# Varying a helical minibinder against SlyD

The target was SlyD, an FKBP-type peptidyl-prolyl cis-trans isomerase from Treponema pallidum. The site spanned a strand and short helix near its N-terminus, together with strands and loops from farther along the chain.

Target sequence: MKIANECVVNIEYTLRDDTGEIIDSSDVMGALEYVQGHGMIIPGLETALINREEGEEFSVTIPPVGAYGEVQEDLRMTVGRDQFPPNVPIEVGMRFDAGSGGDSRPVTVTDVQGETIIVDGNHPLAGKTLHFEVAVRSVREATDDDLAALLFRESTSGGGCGSGAGGCGSCGAGCH

Starting binder, 89 residues: SSRKARILRRILDLLLEYREKFGGDSYFDKYLERFEKFVEKAIKAKSEDEVKKYAKRMKLTVEIMENNGLIPTESEIFKEIKKLLEELN

A model of the two together, with the target as the first chain:
């Protein structure tokens, strides 16, 4: 069966950056299962999987526009130390939820300058060209139950997009 | 076996300490969850080959986390974890 919209697809993958360093793998995360045509994975990977068959193996290179996008400089911010929990040492690499109300977003501390903390709200893979090695393990038609479960997840808006080879592609506007 | 079991339990303790200090991001936490699961499976493993299999996956998880910038550069906890992983081989 060839991959088309409304297929349930199971893949194994290895993801590397331009330096050849491994930045994700199904050996760690497990095989990735998704429904084709619903943006459950990054757009460049979903496009590369169209018409592939069970048992097929291939490599694809995906520029940032088809993956996690370019780095957005307006997501790099300067924040006062007083916005962080008191009596907790703030170190580079720490992650926090930033924002107020229901619009919090994870940020990473990139620099600490006395009372000034520099944070970055970009996805860790923003700006990266992604080099995938993919093995298609299974392809089947989605059942009504599969599609109902997908629509329920989209409507509850409680979860974020997947990570790793998956992404916030289809839920970009709805990734709260 | 009991030496490896002590090493694995120490790694698990260090991962829990690390999560308490640096956890709270769903992208980051999923790699920690996989790491913890590999440690737990290695503790319950019944053969040396299974322990070696999970140790390789633990090392790969650390490599992926490092390459994604998910581990602070001077993390003493992760320095000790990496040392303990080498002792499993």

None of these binders was made or assayed; both structures and binding effects are predictions. Each variant carried substitutions in the binder and was compared with its parent, the best design up to that point.

## 1. Phe28 to His, Lys30 to Phe, Leu60 to Ser

This variant was predicted to bind far worse. Leu60, in binder helix 3, had lain against target Ile22 and Val28, whereas the small, polar serine reached only Val28. In helix 2, position 28 lost target Arg95, and position 30 traded target Met29 for Leu32. The whole binder sat differently, so no single substitution could be blamed.

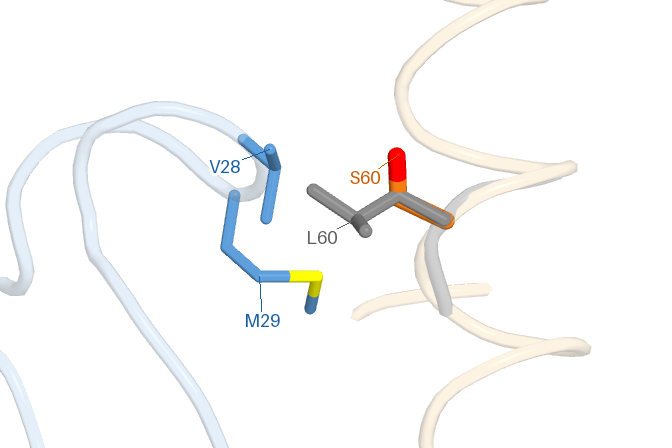
Leu60 to Ser near target Val28 and Met29, with the parent overlaid on the new pose (old side chain gray, new orange, target blue). The close-ups each come from a single predicted structure, whose polar contacts are dashed; the text counts only contacts that most of the models share.

## 2. Leu16 to Lys, Arg34 to Lys, Glu87 to Lys

Predicted binding was essentially unchanged, and the parent was kept. Lys34, in helix 2, still met target Val28 and Met29 but lacked arginine's hydrogen bond to the Val28 backbone, suggesting that the bond was dispensable. Binder positions 16 and 87 had no consistent target contact before or after.

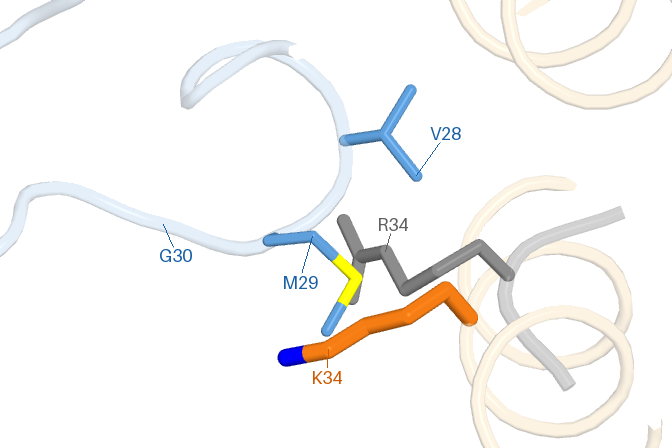
Arg34 to Lys beside target Val28, Met29 and Gly30.

## 3. Phe22 to Leu, Phe28 to Trp, Leu60 to Val

These substitutions were predicted to impair binding severely. The broad Trp28 ring extended beyond target Arg95 to Pro106, Val107, Thr108 and Pro124, while Leu22, in helix 1, left target Met94 for Gly93 and the Arg95 backbone. However, the shorter Val60 no longer reached target Ile22, and binder Asp25 lost its salt bridge to target Arg95. The added contacts apparently could not compensate.

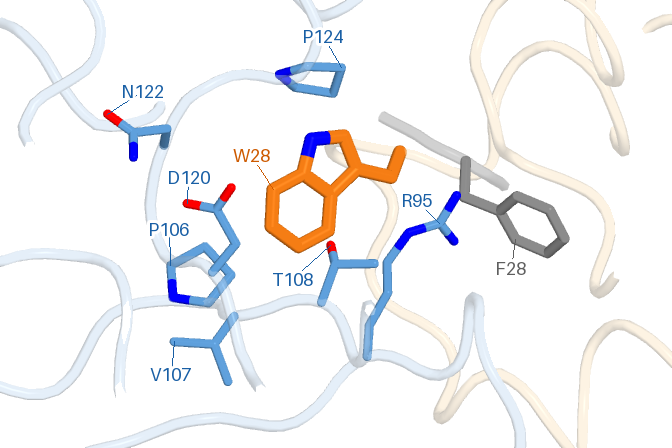
Phe28 to Trp among target Arg95, Pro106, Val107, Thr108 and Pro124.

## 4. Phe22 to Ser, Thr61 to Met, Asn67 to Arg

The variant was predicted to bind worse. In helix 3, Arg67 kept the hydrogen bond to the target Ile22 backbone and added a salt bridge to Glu21, and Met61 stayed against target Val28. The cost may have come elsewhere: Ser22 gave up the nonpolar contact with target Met94, and binder Asp25 and Phe28 no longer rested against target Arg95.

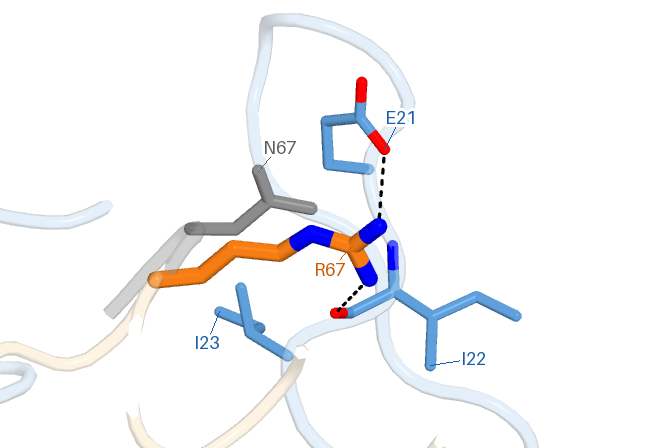
Asn67 to Arg with target Glu21, Ile22 and Ile23.

## 5. Phe22 to Leu, Thr61 to Trp, Ile64 to Leu

Binding was predicted to be far worse. The binder could not be placed reliably, leaving only the parent's contacts to interpret. There, Ile64 was nestled among target Ile22, Ile23, Asp24 and Val28, with binder Thr61 also against Val28. A bulky indole and a differently branched side chain might have spoiled that fit.

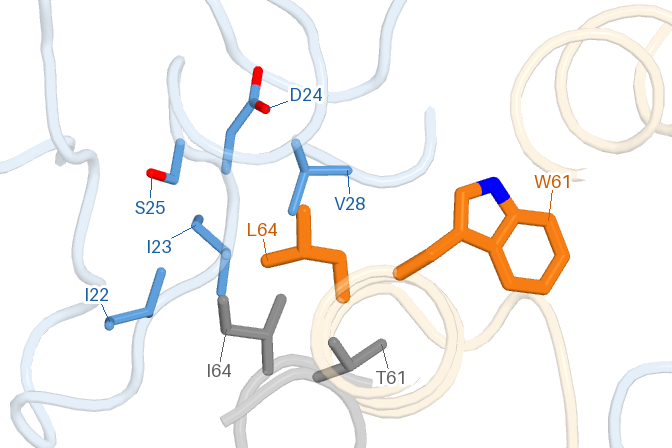
Ile64 to Leu and Thr61 to Trp near target Ile22, Ile23, Asp24 and Val28.

## 6. Lys21 to Tyr, Lys30 to Met, Leu60 to Tyr

This combination was predicted to bind much worse. The binder took up another orientation, with Met30 leaving target Met29 for Ile41 and Ile42. Tyr21, in helix 1, replaced a salt bridge to target Glu91 with a hydrogen bond to Asp97. Tyr60 missed target Ile22, as serine and valine had, hinting that leucine's shape suited this spot.

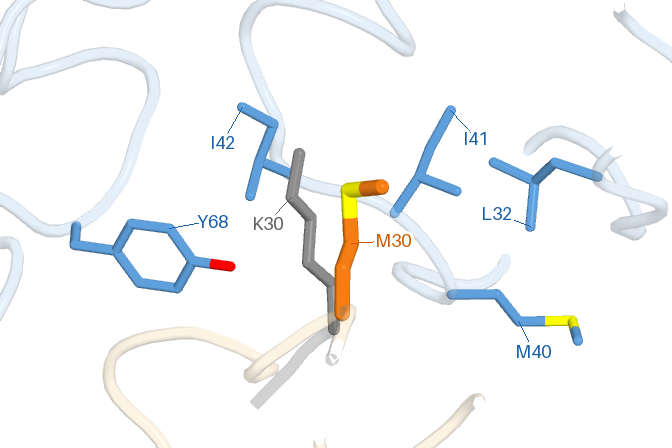
Lys30 to Met near target Ile41, Ile42 and Tyr68, with the parent overlaid on the new pose.

## 7. Asp29 to Asn, Asn68 to Leu

The pair was predicted to improve binding, and this variant became the parent. Asn68, in helix 3, had hydrogen-bonded to the target Ile23 backbone. Leucine instead settled against target Ile23 and Leu125, and covering these hydrophobic residues plausibly outweighed the lost bond. Elsewhere, the binder Ser26 backbone gained a hydrogen bond to target Asp97. Binder position 29 had no regular target partner in either form, though an indirect contribution remained possible.

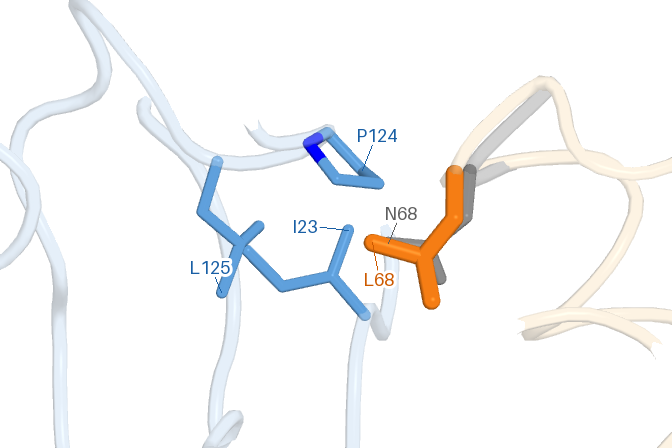
Asn68 to Leu beside target Ile23, Pro124 and Leu125.

## 8. Asp25 to Glu, Asn67 to Phe, Gly69 to Glu

Together, these were predicted to impair binding greatly, and no trustworthy bound arrangement emerged. In the parent, loop residue Asp25 had paired with target Arg95, Gly69 had grazed that arginine, and Asn67 had hydrogen-bonded to the target Ile22 backbone. Phenylalanine's side chain cannot make such a bond, and replacing glycine may have strained its loop, but both explanations were conjecture.

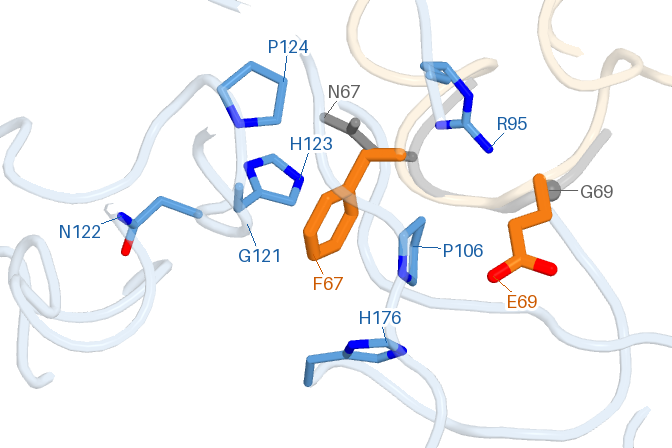
Asn67 to Phe and Gly69 to Glu near target Arg95, His123 and Pro124, with the parent overlaid on the new pose.

## 9. Phe22 to Met, Tyr27 to His, Glu63 to Met

The resulting design was predicted to bind worse. Tyr27, in helix 2, had spanned target Pro106, His123 and Pro124. The smaller histidine kept Pro106 but otherwise met Gly160 and Cys161 in the target's tail. The binder shifted, and its Asp25 lost close contact with target Arg95, Phe96 and Pro106. Met63 remained against target Ile22, so the trouble probably lay near binder position 27.

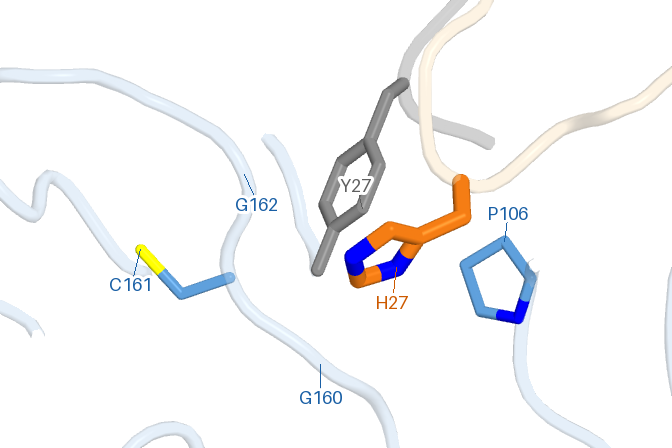
Tyr27 to His near target Pro106, Gly160 and Cys161, with the parent overlaid on the new pose.

## 10. Phe22 to Val, Lys30 to Leu

This variant was predicted to bind about as well as the parent, which was retained. Val22 leaned on target Met94, which the parent's phenylalanine only brushed. Leu30 contacted target Met29 as lysine had, suggesting that this contact needed no positive charge.

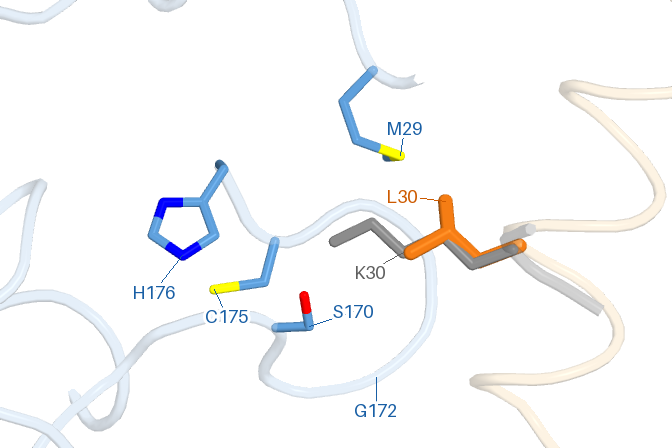
Lys30 to Leu with target Met29, Ser170, Cys175 and His176.

## 11. Lys30 to Leu, Leu68 to Phe

Here the prediction was for far worse binding, with no dependable model of the complex. Since Leu30 had been tolerated in variant 10, Phe68 was the likelier cause. Its rigid ring may have been too large for the space leucine filled beside target Ile23 and Leu125.

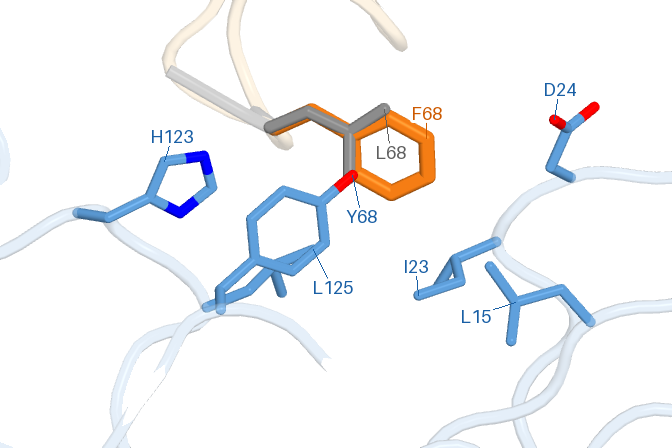
Leu68 to Phe near target Ile23, His123 and Leu125, with the parent overlaid on the new pose.

## 12. Lys30 to Glu, Arg34 to Lys, Pro72 to Ile

These substitutions were predicted to improve binding slightly, and all were carried forward. Loop residue Pro72 had made no lasting contact, whereas isoleucine reached target Gly93, where the lack of a side chain may have left room for it. Glu30 kept target Met29 and added His176, while Lys34 behaved as in variant 2. The small gain could not be assigned to any one of them.

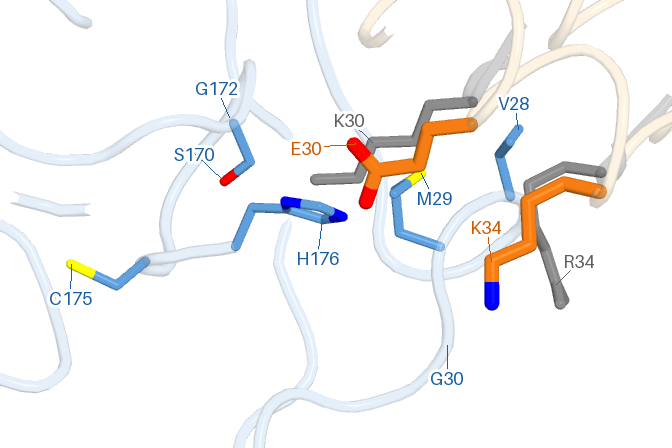
Lys30 to Glu and Arg34 to Lys with target Val28, Met29 and His176.

## 13. Phe38 to His, Asp49 to Glu, Arg57 to Lys

This set was predicted to impair binding. Phe38, in helix 2, had covered target Val28, but the more polar histidine only skimmed it, and binder Lys34 lost that contact too. Lys57 gained a hydrogen bond to the target Asp27 backbone, and binder position 49 stayed out of the interface. Looser packing around Val28 seemed the simplest explanation.

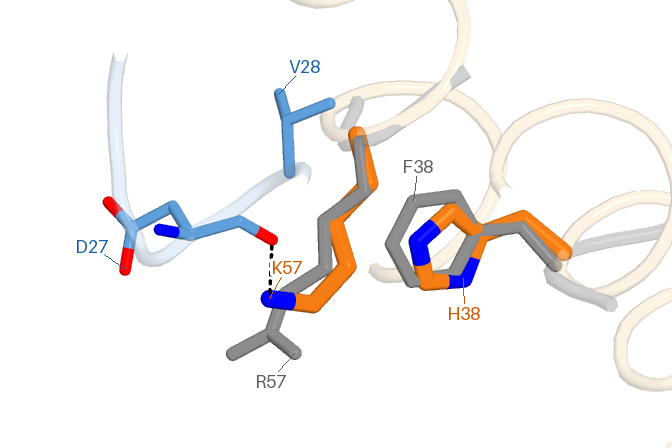
Arg57 to Lys and Phe38 to His beside target Asp27 and Val28.

## 14. Lys21 to Thr, Phe38 to Arg, Leu70 to Trp

The variant was predicted to bind far worse. Arg38 still touched target Val28 and hydrogen-bonded to the backbone there and at Asp27, but its charge may have suited that nonpolar side chain poorly. Loop position 70 moved from target Arg95 to Pro124, binder Asp25 lost packing against target Arg95 and Phe96, and Thr21 lacked lysine's glancing contacts. Any of these could have contributed.

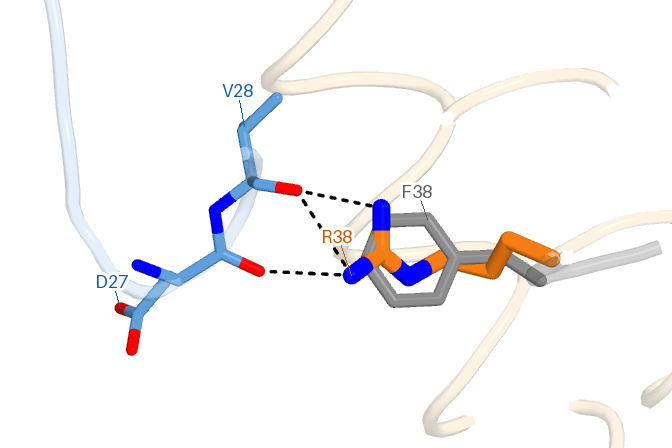
Phe38 to Arg beside target Asp27 and Val28.

## 15. Phe22 to Tyr, Lys37 to Glu, Val39 to Tyr

This design was predicted to bind better and replaced the parent. Tyr22 laid an aromatic ring against target Met94 just as phenylalanine had, and positions 37 and 39 in helix 2 had no persistent target contact before or after. The contacts did not explain the gain.

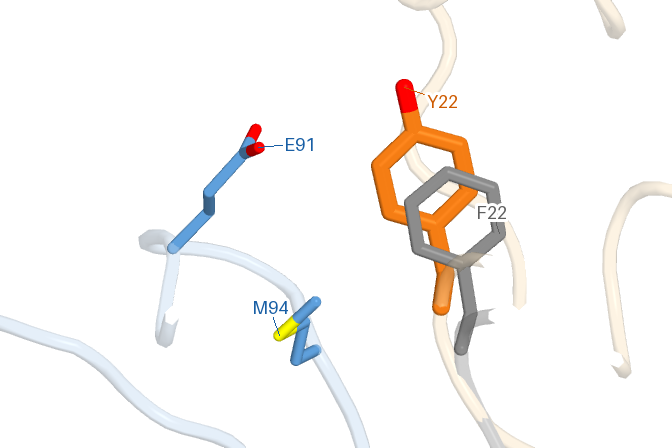
Phe22 to Tyr with target Glu91 and Met94.

## The final design and what the predictions favor

Variant 15 was the best overall, with a confidently modelled interface, and was predicted to bind far better than the start. It combined Asn29 and Leu68 from variant 7, Glu30, Lys34 and Ile72 from variant 12, and its own Tyr22, Glu37 and Tyr39.

Final sequence: SSRKARILRRILDLLLEYREKYGGDSYFNEYLEKFEEFYEKAIKAKSEDEVKKYAKRMKLTVEIMENLGLIITESEIFKEIKKLLEELN

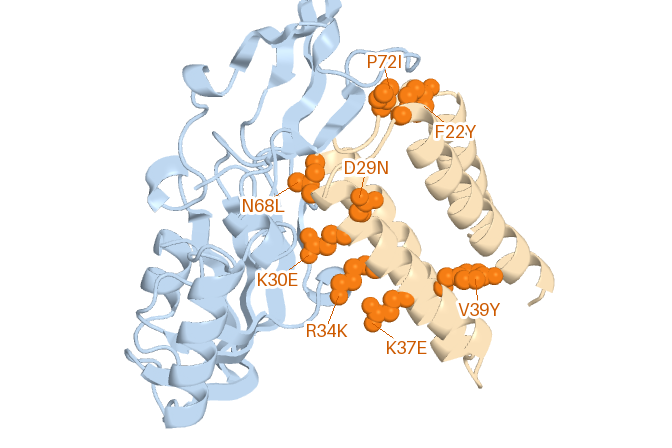
The final complex, with the target pale blue, the binder pale orange and side chains that differ from the start as orange spheres.

The predictions favor a closely fitted, mostly nonpolar center: binder Leu60 and Ile64 over target Ile22 and Val28, Phe38 and a compact Thr61 against that same valine, and Leu68 against target Ile23 and Leu125. At the rim, they favor a hydrogen-bonding side chain at position 67 for the target Ile22 backbone, Asp25 paired with target Arg95, and Tyr27 across target Pro106 and Pro124. There is more latitude at position 22, where phenylalanine, valine or tyrosine could meet target Met94, and at positions 30 and 34 beside target Met29.

They argue against replacing Leu60, placing polar or charged residues at 38, and adding aromatic bulk at 28, 61, 67, 68 or 70, although each warning is an inference from substitutions made in groups. Extra hydrogen bonds and salt bridges did not rescue variants that disturbed the existing fit, so the predictions favor preserving that fit first.